# Notebook: a 92-residue minibinder against CheE

A tryptophan sits toward one end of the site, on a target helix where greasy side chains alternate with charged ones. A binder here has to cover nonpolar surface while staying on good terms with the lysine, arginine and glutamates around it. The target was the chemotaxis protein CheE from *Brevundimonas*, and the starting design was a small helical protein. Every structure and every outcome below was computed, with predicted binding judged from modelled interfaces; nothing was measured.

Target sequence: MSPRAPSVAFVPRNRLSKILSSLNRKAFAEHVEAAEREVERIAPVLGASIEGDVQALIRLCRQDEADIFAQSREIGWLALKIVESARLARRHELADAAEGVWEMIDALSARGVWHTEALRVHVEALLALTSEAGIDPAQRQVISRELLRMRAAVGAKDS

Starting binder sequence: DEAREKKRKARKVRDRLKANIDRLEKRVSPEDRWIVKKLEKLAKKPMRLFRRSDDPKVQSALFDVMKPMLDVLPEFDDDTDDDEDDERRRRR

Structure prediction before any mutation:
């Protein structure tokens, strides 16, 4: 069925079949699969970067409330960096928690909400989620659920 | 300065990768678009992280991911010679 369609479907219209034949579809698909494995291979480097960024967040959020507020932009930037690193490393609960940190920061301009202790709780949860050896999957889901509940309770919400 | 040069090389690879994925997506038949879309999705995450991270180890790891993705893409510049896999000054 499919082998006979090429002359009808593609030949009259364009020169793109030249590009397609030069690709070798099977080899291209194999290279895409290899690229997936390369993304997975860098997970340890991403994990080390996440650990450093979480420690920086902890240091920032252990300051007095006024200092935390003054550095809220850096806290938000670190949180977004952790989100992207965790998503690439396929660590979903960690990414969700880091997005929650950013949402707590963004809540002031978006909703008029600032809650220092909720922010600190989110950052401590990031620390716990960073060390996967100490938390099983069910506990990670409980943490994610409780953080979402906390953001709803203080008036911040997901976006 | 060595870190700056490596960052520049990684940025160049990122930009070429984005451009060549976009060109391939526009030119493949509909039946092959799914695999190009898969590569596009795979490439977007390292590209987004590269924009946010100044960590040299992360940038090096992202280069190592993006460079092979770029290397499997065909070249699309019809007025470009194939001798070097990219066009330089003299072909302009």
């Amino acid at each position: 069925m499919s082998p006979r369609a090429p002359s009808v479907a593609f030949v009259p219209r364009n020169r793109l079949s030249k590009i397609l034949s030069s690709l070798n579809r099977k080899a291209f698909a194999e290279h895409v699969e290899a690229a997936e494995r390369e993304v997975e291979r860098i997970a340890p480097v991403l994990g080390a970067s996440i650990e450093g960024d979480v420690q920086a967040l902890i240091r920032l959020c252990r300051q007095d409330e006024a200092d935390i507020f003054a550095q809220s932009r850096e806290i938000g930037w670190l949180a977004l960096k952790i989100v992207e690193s965790a998503r690439l490393a396929r660590r979903h609960e960690l990414a969700d928690a880091a997005e929650g940190v950013w949402e707590m920061i963004d809540a002031l301009s978006a909703r008029g909400v600032w809650h220092t202790e909720a922010l600190r709780v989110h950052v401590e949860a990031l620390l716990a989620l960073t060390s996967e050896a100490g938390i099983d999957p069910a506990q990670r889901q409980v943490i994610s659920r409780e953080l979402l509940r906390m953001r709803a309770a203080v008036g911040a919400k997901d976006s | 300065d060595e870190a700056r040069e490596k960052k520049r090389k990684a940025r160049k690879v990122r930009d070429r990768l984005k451009a060549n994925i976009d060109r391939l997506e526009k030119r493949v038949s509909p039946e092959d678009r799914w695999i190009v879309k898969k590569l596009e999705k795979l490439a977007k995450k390292p590209m987004r992280l590269f924009r946010r991270s100044d960590d040299p180890k992360v940038q090096s790891a992202l280069f190592d991911v993006m460079k092979p993705m770029l290397d499997v893409l065909p070249e699309f510049d019809d007025d470009t010679d194939d001798d070097e896999d990219d066009e330089r000054r003299r072909r302009r």

The tryptophan is target Trp77. Near it, binder Arg52 packed against target Leu80 and Lys81, while binder Arg48 paired its charge with target Glu84. Further along binder helix 2, Leu42, Leu39 and Ile35 covered target Ala35, Val32 and Phe28, and Lys38 formed a salt bridge with target Glu36. Binder helix 3 added Ala61, Val65 and Met69 against target Ile42, Val39 and Ala35. Each step below was compared with the baseline, the best design up to that point.

## Step 1: Glu31→Val + Lys38→Arg

Both residues sit on binder helix 2. Glu31 made only marginal contact with target Arg25, while Lys38 packed against target Val32 and formed a salt bridge with target Glu36. Together the changes were computed to be strongly unfavorable, and the baseline stayed as it was. The model gave no trustworthy placement for the variant, so its contacts could not be read. Arginine keeps lysine's positive charge, so charge alone does not explain a failure at position 38, and the pair leaves the cause open.

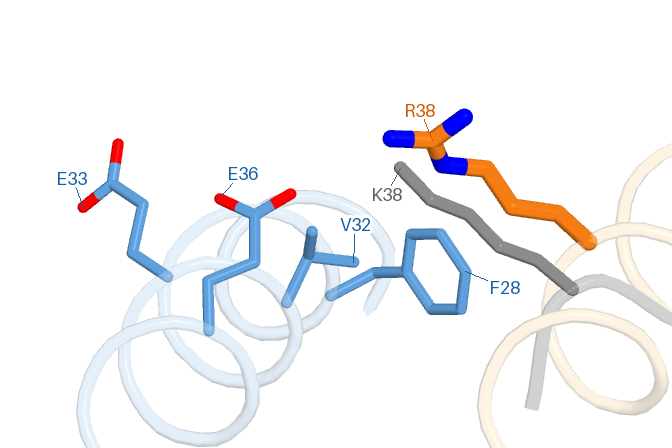
Step 1, Lys38→Arg near target Phe28, Val32, Glu33 and Glu36, with the old side chain gray, the new one orange and target residues blue. Here and below, any dashes link polar atoms that lie close in one sampled model; the text goes by what most predictions agree on, which may be fewer bonds.

## Step 2: Leu62→Phe

Leu62, on binder helix 3, lightly touched target Ile42 and Leu88. This single change enlarged the side chain and made it aromatic. Predicted binding was greatly reduced, so Leu62 was kept. Again the variant had no reliable modelled placement. Phenylalanine is just as nonpolar in character, so its extra bulk is the likelier problem.

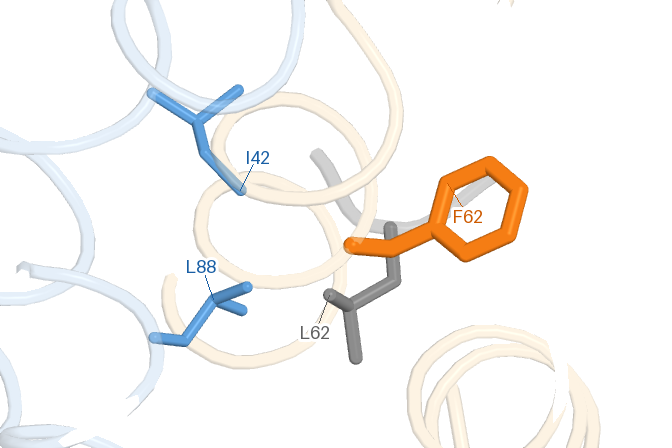
Step 2, Leu62→Phe near target Ile42 and Leu88, with the variant laid onto the earlier design's pose.

## Step 3: Val72→Ala + Asp79→Ala

Val72, at the end of binder helix 3, packed against target His31. Asp79, on helix 4, had no steady contact with the target. The two changes were computed to be favorable, by a plain margin, and both were carried into a new baseline. Ala72 still packed against His31. Elsewhere, binder Asp64 gained a salt bridge with target Arg41, while Ile35 lost its contact with target Val32. The new pairing of opposite charges may have helped, but the two changes cannot be credited separately.

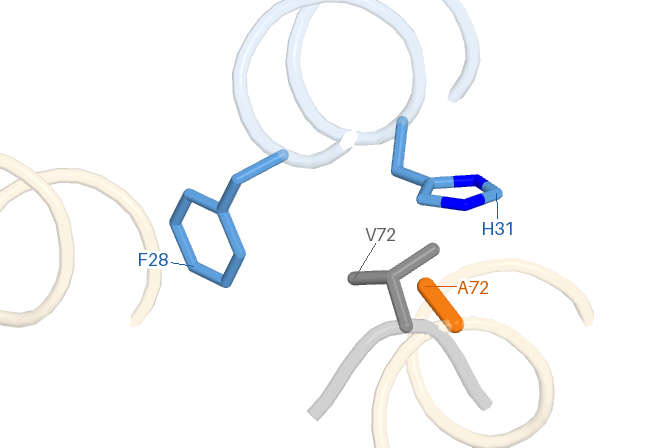
Step 3, Val72→Ala near target Phe28 and His31.

## Step 4: Arg27→Asn + Ala79→Ser

In the baseline, Arg27 on binder helix 1 only grazed target Ile19 and Leu20, and Ala79 on helix 4 touched nothing on the target. Predicted binding was essentially unchanged, and neither change was kept. Asn27 now packed against target Leu16, Ser79 still had no steady contact, and the pose moved somewhat. One light contact was traded for another at the edge of the site, which fits the flat result.

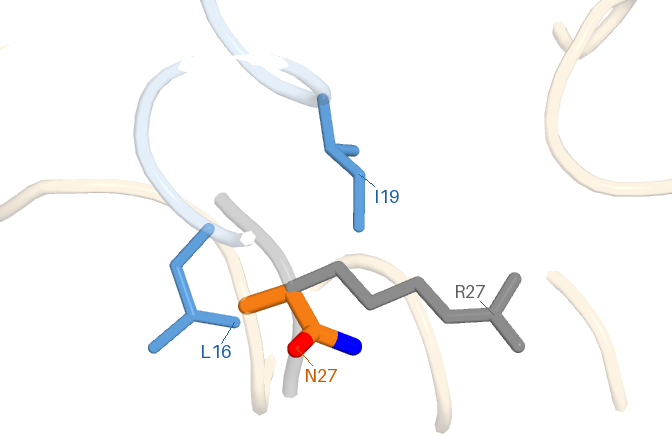
Step 4, Arg27→Asn near target Leu16 and Ile19, with the old binder laid onto the new pose.

## Step 5: Lys38→Gln + Leu49→Ile

This step returned to Lys38, with its packing on target Val32 and salt bridge to target Glu36. It also changed Leu49, which packed against target Glu84 and Ser85 from the same binder helix. Predicted binding fell sharply, and the baseline was retained. No dependable pose emerged, so no new contacts can be described. Glutamine has no charge to pair with Glu36, which may have contributed, but the isoleucine change could equally be responsible.

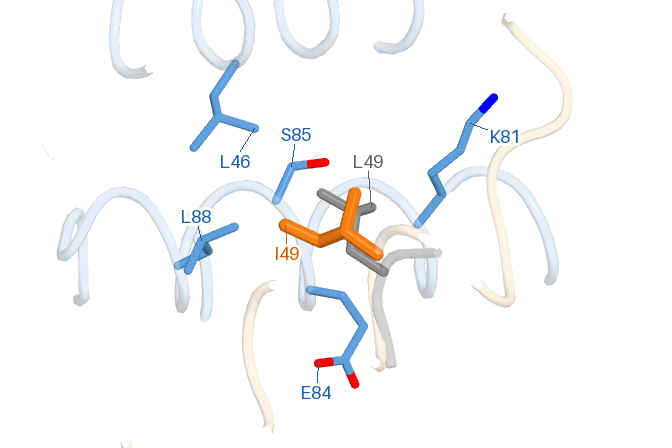
Step 5, Leu49→Ile near target Leu46, Lys81, Glu84, Ser85 and Leu88, with the variant laid onto the earlier design's pose.

## Step 6: Lys45→Gln

Lys45, on binder helix 2, packed against target Leu88. Glutamine removed its charge but kept a polar side chain. Alone, the change was computed to be favorable, again by a plain margin, and Gln45 joined the baseline. It packed against both target Arg87 and Leu88. The pose shifted: binder Pro68 gained contacts with target Ala34 and Ala35, while Leu24, Asp32 and Leu39 lost contacts with target Phe28, Arg25 and Val32 respectively. Asp64 also came near target Glu38, a like charge. A neutral side chain probably suits the neighborhood of positively charged Arg87 better than lysine does.

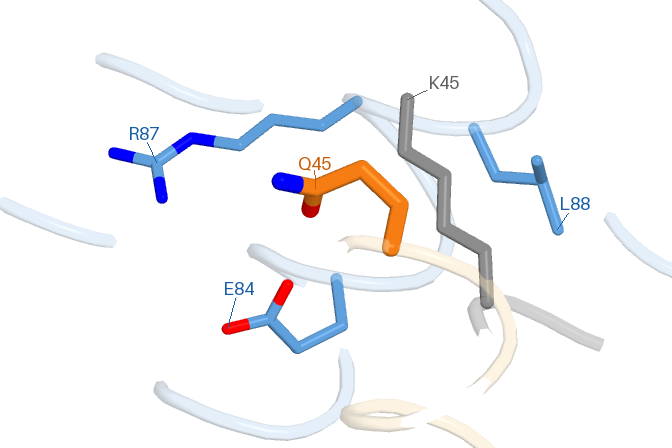
Step 6, Lys45→Gln near target Glu84, Arg87 and Leu88.

## Step 7: Val65→Lys

Val65, on binder helix 3, packed against target Glu38, Val39 and Ile42. The single change put a long, charged side chain there. Predicted binding was greatly reduced, and valine stayed. Lys65 made a side-chain hydrogen bond to the backbone of target Ala35 and still packed on Ile42, but the contacts with Glu38 and Val39 were gone. As the pose shifted, Gln45 also lost Arg87 and Leu88, although Asp32 and Leu39 regained Arg25 and Val32. A charged group is probably a poor replacement for valine beside these nonpolar residues.

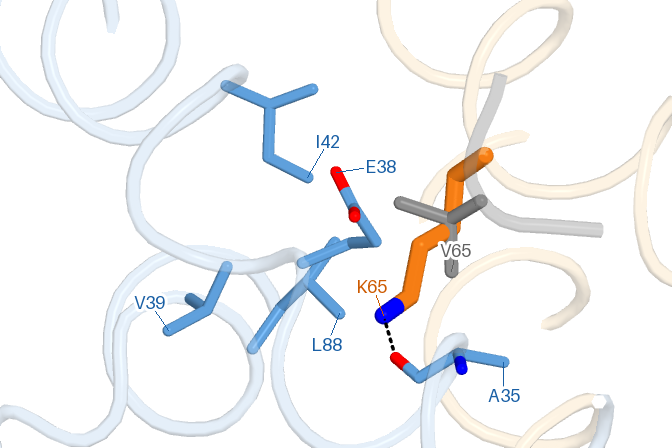
Step 7, Val65→Lys near target Ala35, Glu38, Val39, Ile42 and Leu88.

## Step 8: Leu49→Tyr + Pro68→Asn

Leu49 packed against target Glu84 and Ser85; Pro68, on binder helix 3, packed against target Ala34 and Ala35. The paired changes were computed to be strongly unfavorable and were dropped. Tyr49 actually touched more of the target, reaching Leu46 and Leu88 as well as Glu84 and Ser85, and Asn68 hydrogen-bonded to Glu38. In the shifted pose, however, binder Pro46 lost target Leu88 and Arg48 lost Glu84. The bulkier tyrosine may have disturbed its neighbors, though the asparagine change cannot be excluded.

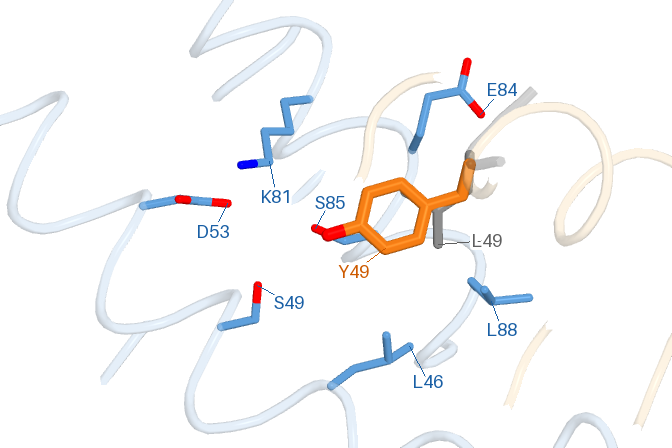
Step 8, Leu49→Tyr near target Leu46, Ser49, Asp53, Lys81, Glu84, Ser85 and Leu88.

## Step 9: Ala61→Val + Phe76→Tyr

Ala61, on binder helix 3, packed against target Ile42, while Phe76 on helix 4 had no steady target contact. Predicted binding was again greatly reduced, leaving the baseline in place. Val61 reached target Val45 as well as Ile42, and Tyr76 remained clear of the target. The pose moved, and Asp64 lost its salt bridge with target Arg41 even as Glu31 gained one with Arg25. Valine's extra size may have been unwelcome at position 61, but the tyrosine change was never separated from it.

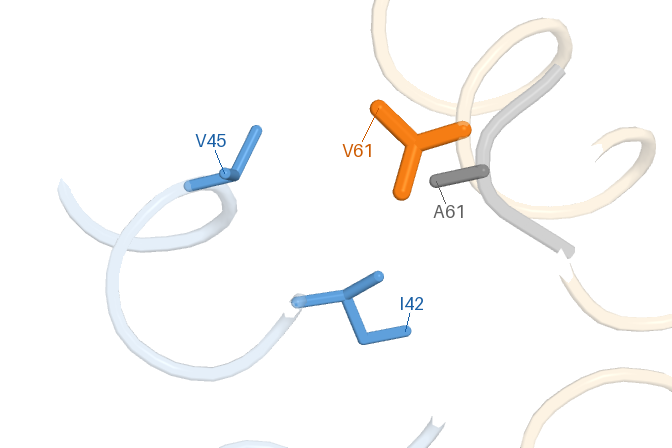
Step 9, Ala61→Val near target Ile42 and Val45.

## Step 10: Asp77→Glu

Asp77, on binder helix 4, had no steady contact with the target. Glutamate lengthened the side chain and kept its negative charge. Predicted binding was essentially unchanged, and aspartate was retained. Glu77 made no steady contact either, as might be expected from a like-for-like charge away from the interface.

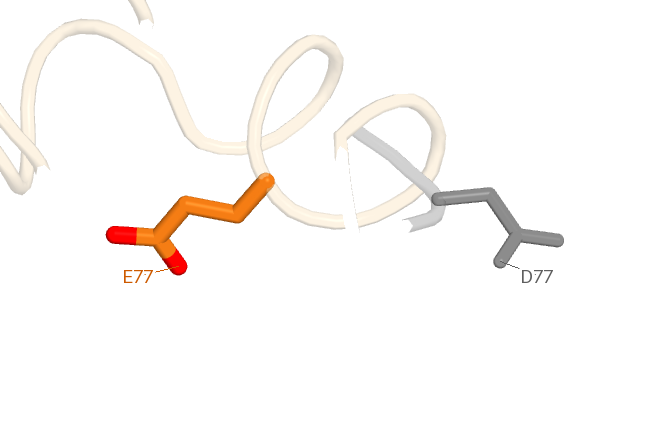
Step 10, Asp77→Glu, with the old binder laid onto the new pose and no target residue close enough to be drawn.

## Step 11: Arg48→Met + Arg52→Lys

Arg48 packed against target Glu84, with the like charge of target Arg87 nearby. Arg52, one turn further along binder helix 2, packed against target Leu80 and Lys81. The combination was computed to be unfavorable, by a plain margin, and both arginines stayed. Met48 kept its packing on Glu84, and Lys52 touched Trp77, Leu80, Lys81 and Glu84. More contact did not bring a better prediction. Methionine offers Glu84 no positive charge, a possible reason, though the two changes were not tested apart.

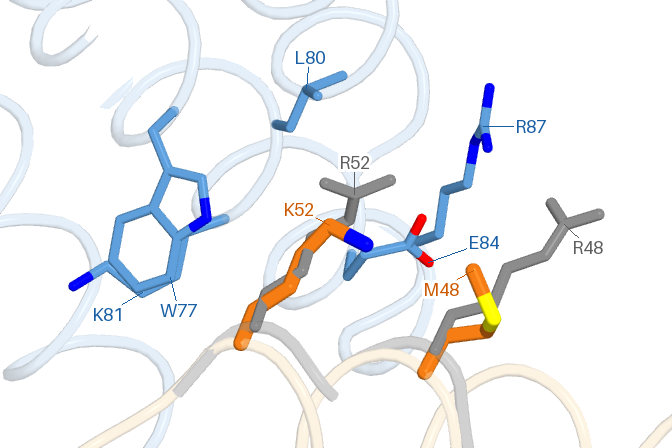
Step 11, Arg48→Met and Arg52→Lys near target Trp77, Leu80, Lys81, Glu84 and Arg87.

## Step 12: Met69→Leu + Asp82→Leu

Met69, on binder helix 3, packed against target Ala35. Asp82, on helix 4, had no steady contact. Predicted binding was plainly improved, and both leucines entered the baseline. Leu69 kept the contact with Ala35, Leu82 stayed off the target, and Val65 lost its contact with target Ile42. These contacts do not explain the gain, which belongs to the pair.

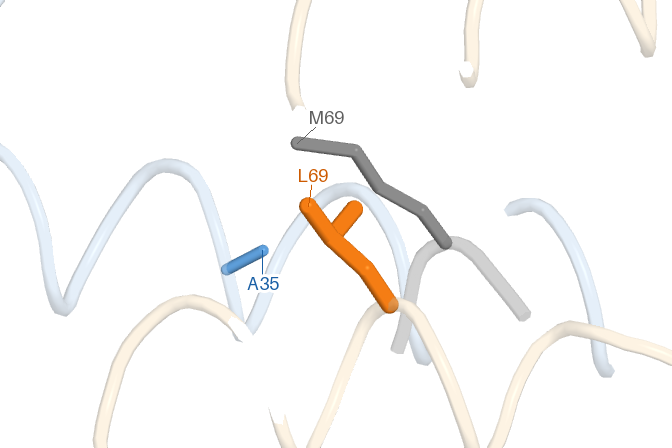
Step 12, Met69→Leu near target Ala35.

## Step 13: Lys57→Glu + Arg90→Phe

Lys57, on binder helix 3, lightly touched target Val45; Arg90, on helix 4, had no steady contact. Despite a reversed charge and a new aromatic ring, predicted binding was essentially unchanged, and neither change was adopted. Glu57 touched Val45 just as lightly, Phe90 made no steady contact, and the pose shifted somewhat. Both positions lie at or beyond the margin of the interface, which probably explains the small effect.

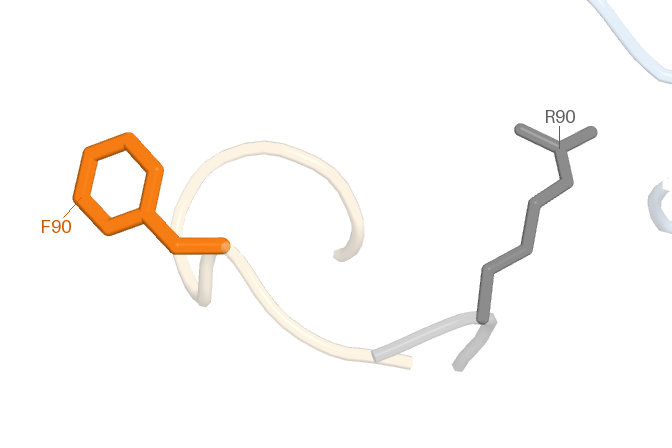
Step 13, Arg90→Phe, with the old binder laid onto the new pose and no target residue close enough to be drawn.

## Step 14: Leu49→Phe + Arg52→Glu

Leu49 still packed against target Glu84 and Ser85. Arg52 packed against target Trp77, Leu80 and Lys81, and its backbone hydrogen-bonded to Trp77. The two changes were computed to be strongly unfavorable, so the baseline did not move. Phe49 spread its contacts to Lys81 and Leu88, but Glu52 only grazed Lys81. The contacts with Trp77 and Leu80 were lost, as was Asp64's salt bridge with target Arg41. The shorter glutamate probably covers this patch less well than arginine, although phenylalanine may share the blame.

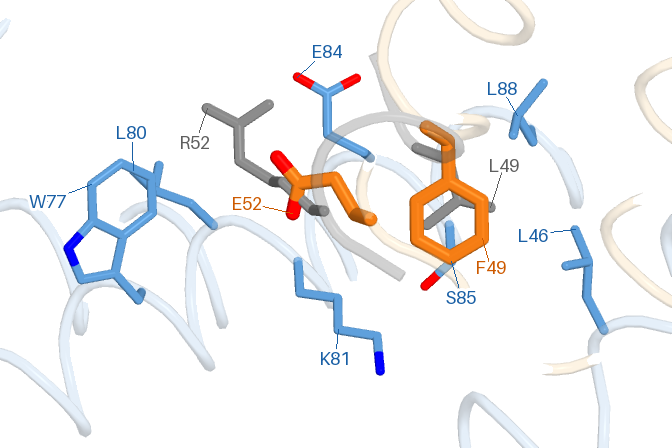
Step 14, Leu49→Phe and Arg52→Glu near target Leu46, Trp77, Leu80, Lys81, Glu84, Ser85 and Leu88.

## Step 15: Trp34→Asp + Val58→Ile

Trp34, on binder helix 2, packed against target Phe28. Val58, on helix 3, lightly touched target Val45 and Ser49. Predicted binding was plainly reduced, and both original residues were kept. Asp34 had no steady target contact, whereas Ile58 packed against Val45, Leu46 and Ser49. Lys38 also lost its salt bridge with target Glu36. Replacing an aromatic side chain with a charged one beside Phe28 is a plausible cause.

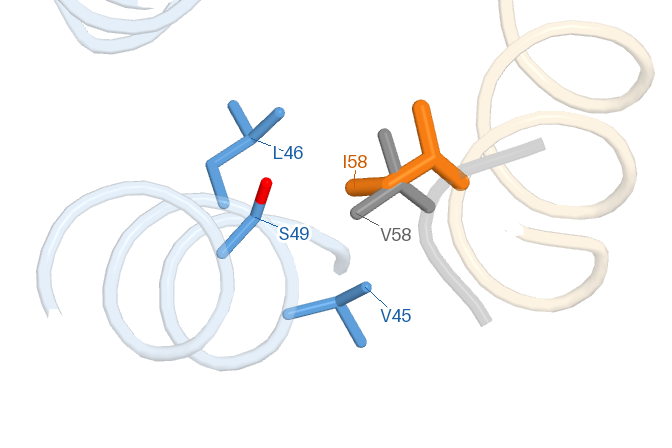
Step 15, Val58→Ile near target Val45, Leu46 and Ser49.

## Step 16: Arg8→Ala + Asn20→Leu

Both positions are on binder helix 1, and neither residue had steady contact with the target. Even so, the pair was computed to be unfavorable, by a plain margin, and was not carried forward. Ala8 and Leu20 made no steady contacts of their own. The pose shifted, costing Trp34 its contact with target Phe28 and Gln45 its contacts with Arg87 and Leu88. Those losses may account for the result, but the direct contacts do not show why the changes caused them.

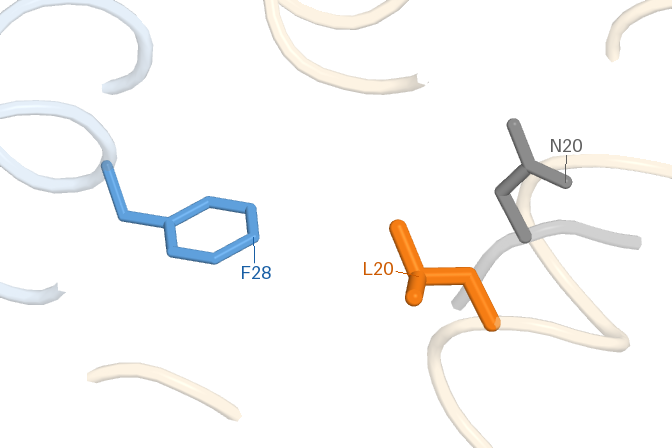
Step 16, Asn20→Leu, with target Phe28 drawn.

## Step 17: Val58→Ile

This change from Step 15 was now made alone, at a position that lightly touched target Val45 and Ser49. Predicted binding was essentially unchanged, and valine stayed. Ile58 packed more fully against the same two residues, so the extra nonpolar bulk was tolerated without a gain. This suggests that the earlier reduction came mainly from Trp34→Asp.

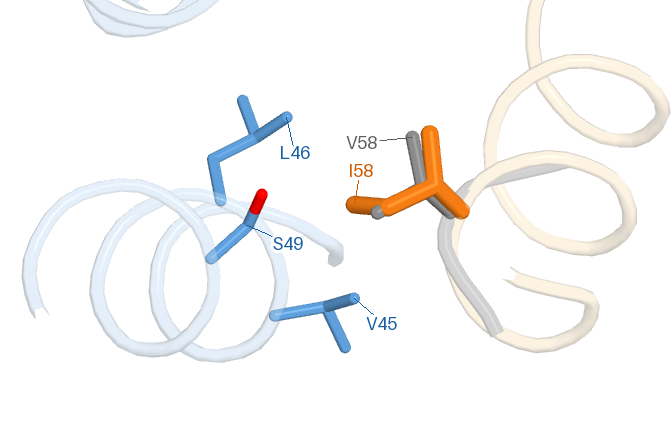
Step 17, Val58→Ile alone, near target Val45, Leu46 and Ser49.

## Step 18: Val36→Phe + Arg90→Phe

Neither Val36, on binder helix 2, nor Arg90, on helix 4, had steady contact with the target. Predicted binding was plainly reduced, and the baseline stood. Phe36 packed against target Leu20, but in the shifted pose Gln45 lost both Arg87 and Leu88. Arg90→Phe had been neutral alongside another change in Step 13, so suspicion falls on bulky Phe36, without proof.

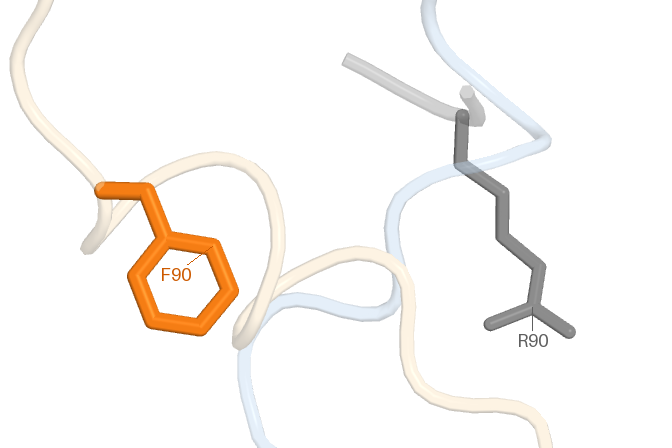
Step 18, Arg90→Phe, with the old binder laid onto the new pose and no target residue close enough to be drawn.

## The final design

The best design was the baseline set in Step 12. It carried Lys45→Gln, Met69→Leu, Val72→Ala, Asp79→Ala and Asp82→Leu, and its predicted binding was far better than that of the start.

Final binder sequence: DEAREKKRKARKVRDRLKANIDRLEKRVSPEDRWIVKKLEKLAKQPMRLFRRSDDPKVQSALFDVMKPLLDALPEFDDATDLDEDDERRRRR

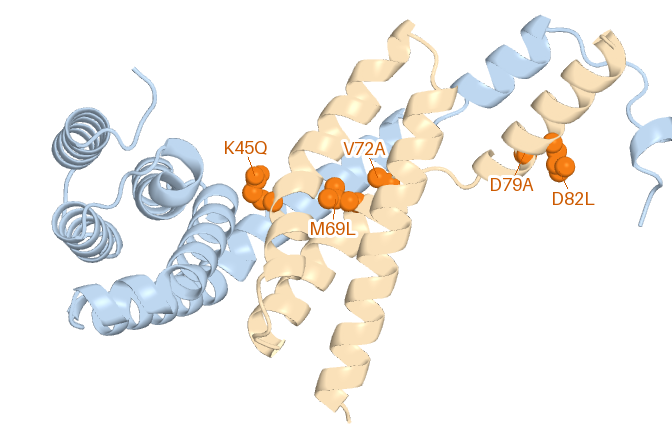
The whole final complex, with the target pale blue, the binder pale orange and the side chains that differ from the start shown as orange spheres.

## What this target wants from a binder

The predictions favor a binder whose helix 2 combines nonpolar cover with well-placed charge. Trp34, Ile35 and Leu39 meet target Phe28, and an aromatic side chain at 34 looks worth keeping. Lys38 pairs with target Glu36; both replacements there failed, though always alongside another change. At 45, neutral glutamine is the better-supported choice, since it was tested alone: it packs on Arg87 and Leu88 and, in the final model, also hydrogen-bonds to Glu84.

Leucine is the safest choice at 49, where isoleucine, tyrosine and phenylalanine all came with large predicted losses, each in a pair. Arginine at 48 answers Glu84, and arginine at 52 covers Trp77, Leu80 and Lys81; their replacements also fared worse, but never in isolation.

On helix 3, the clearest warnings are against lysine at 65 and phenylalanine at 62. Small alanines fit at 61 and 72, leucine suits 69, and Asp64 can pair with target Arg41. Extra contacts alone are a poor guide, because several variants gained them and still scored worse in prediction. Positions without target contact deserve care too: 77 tolerated its change, but the pairs at 8 and 20, and at 36 and 90, came with a shifted pose and weaker predicted binding.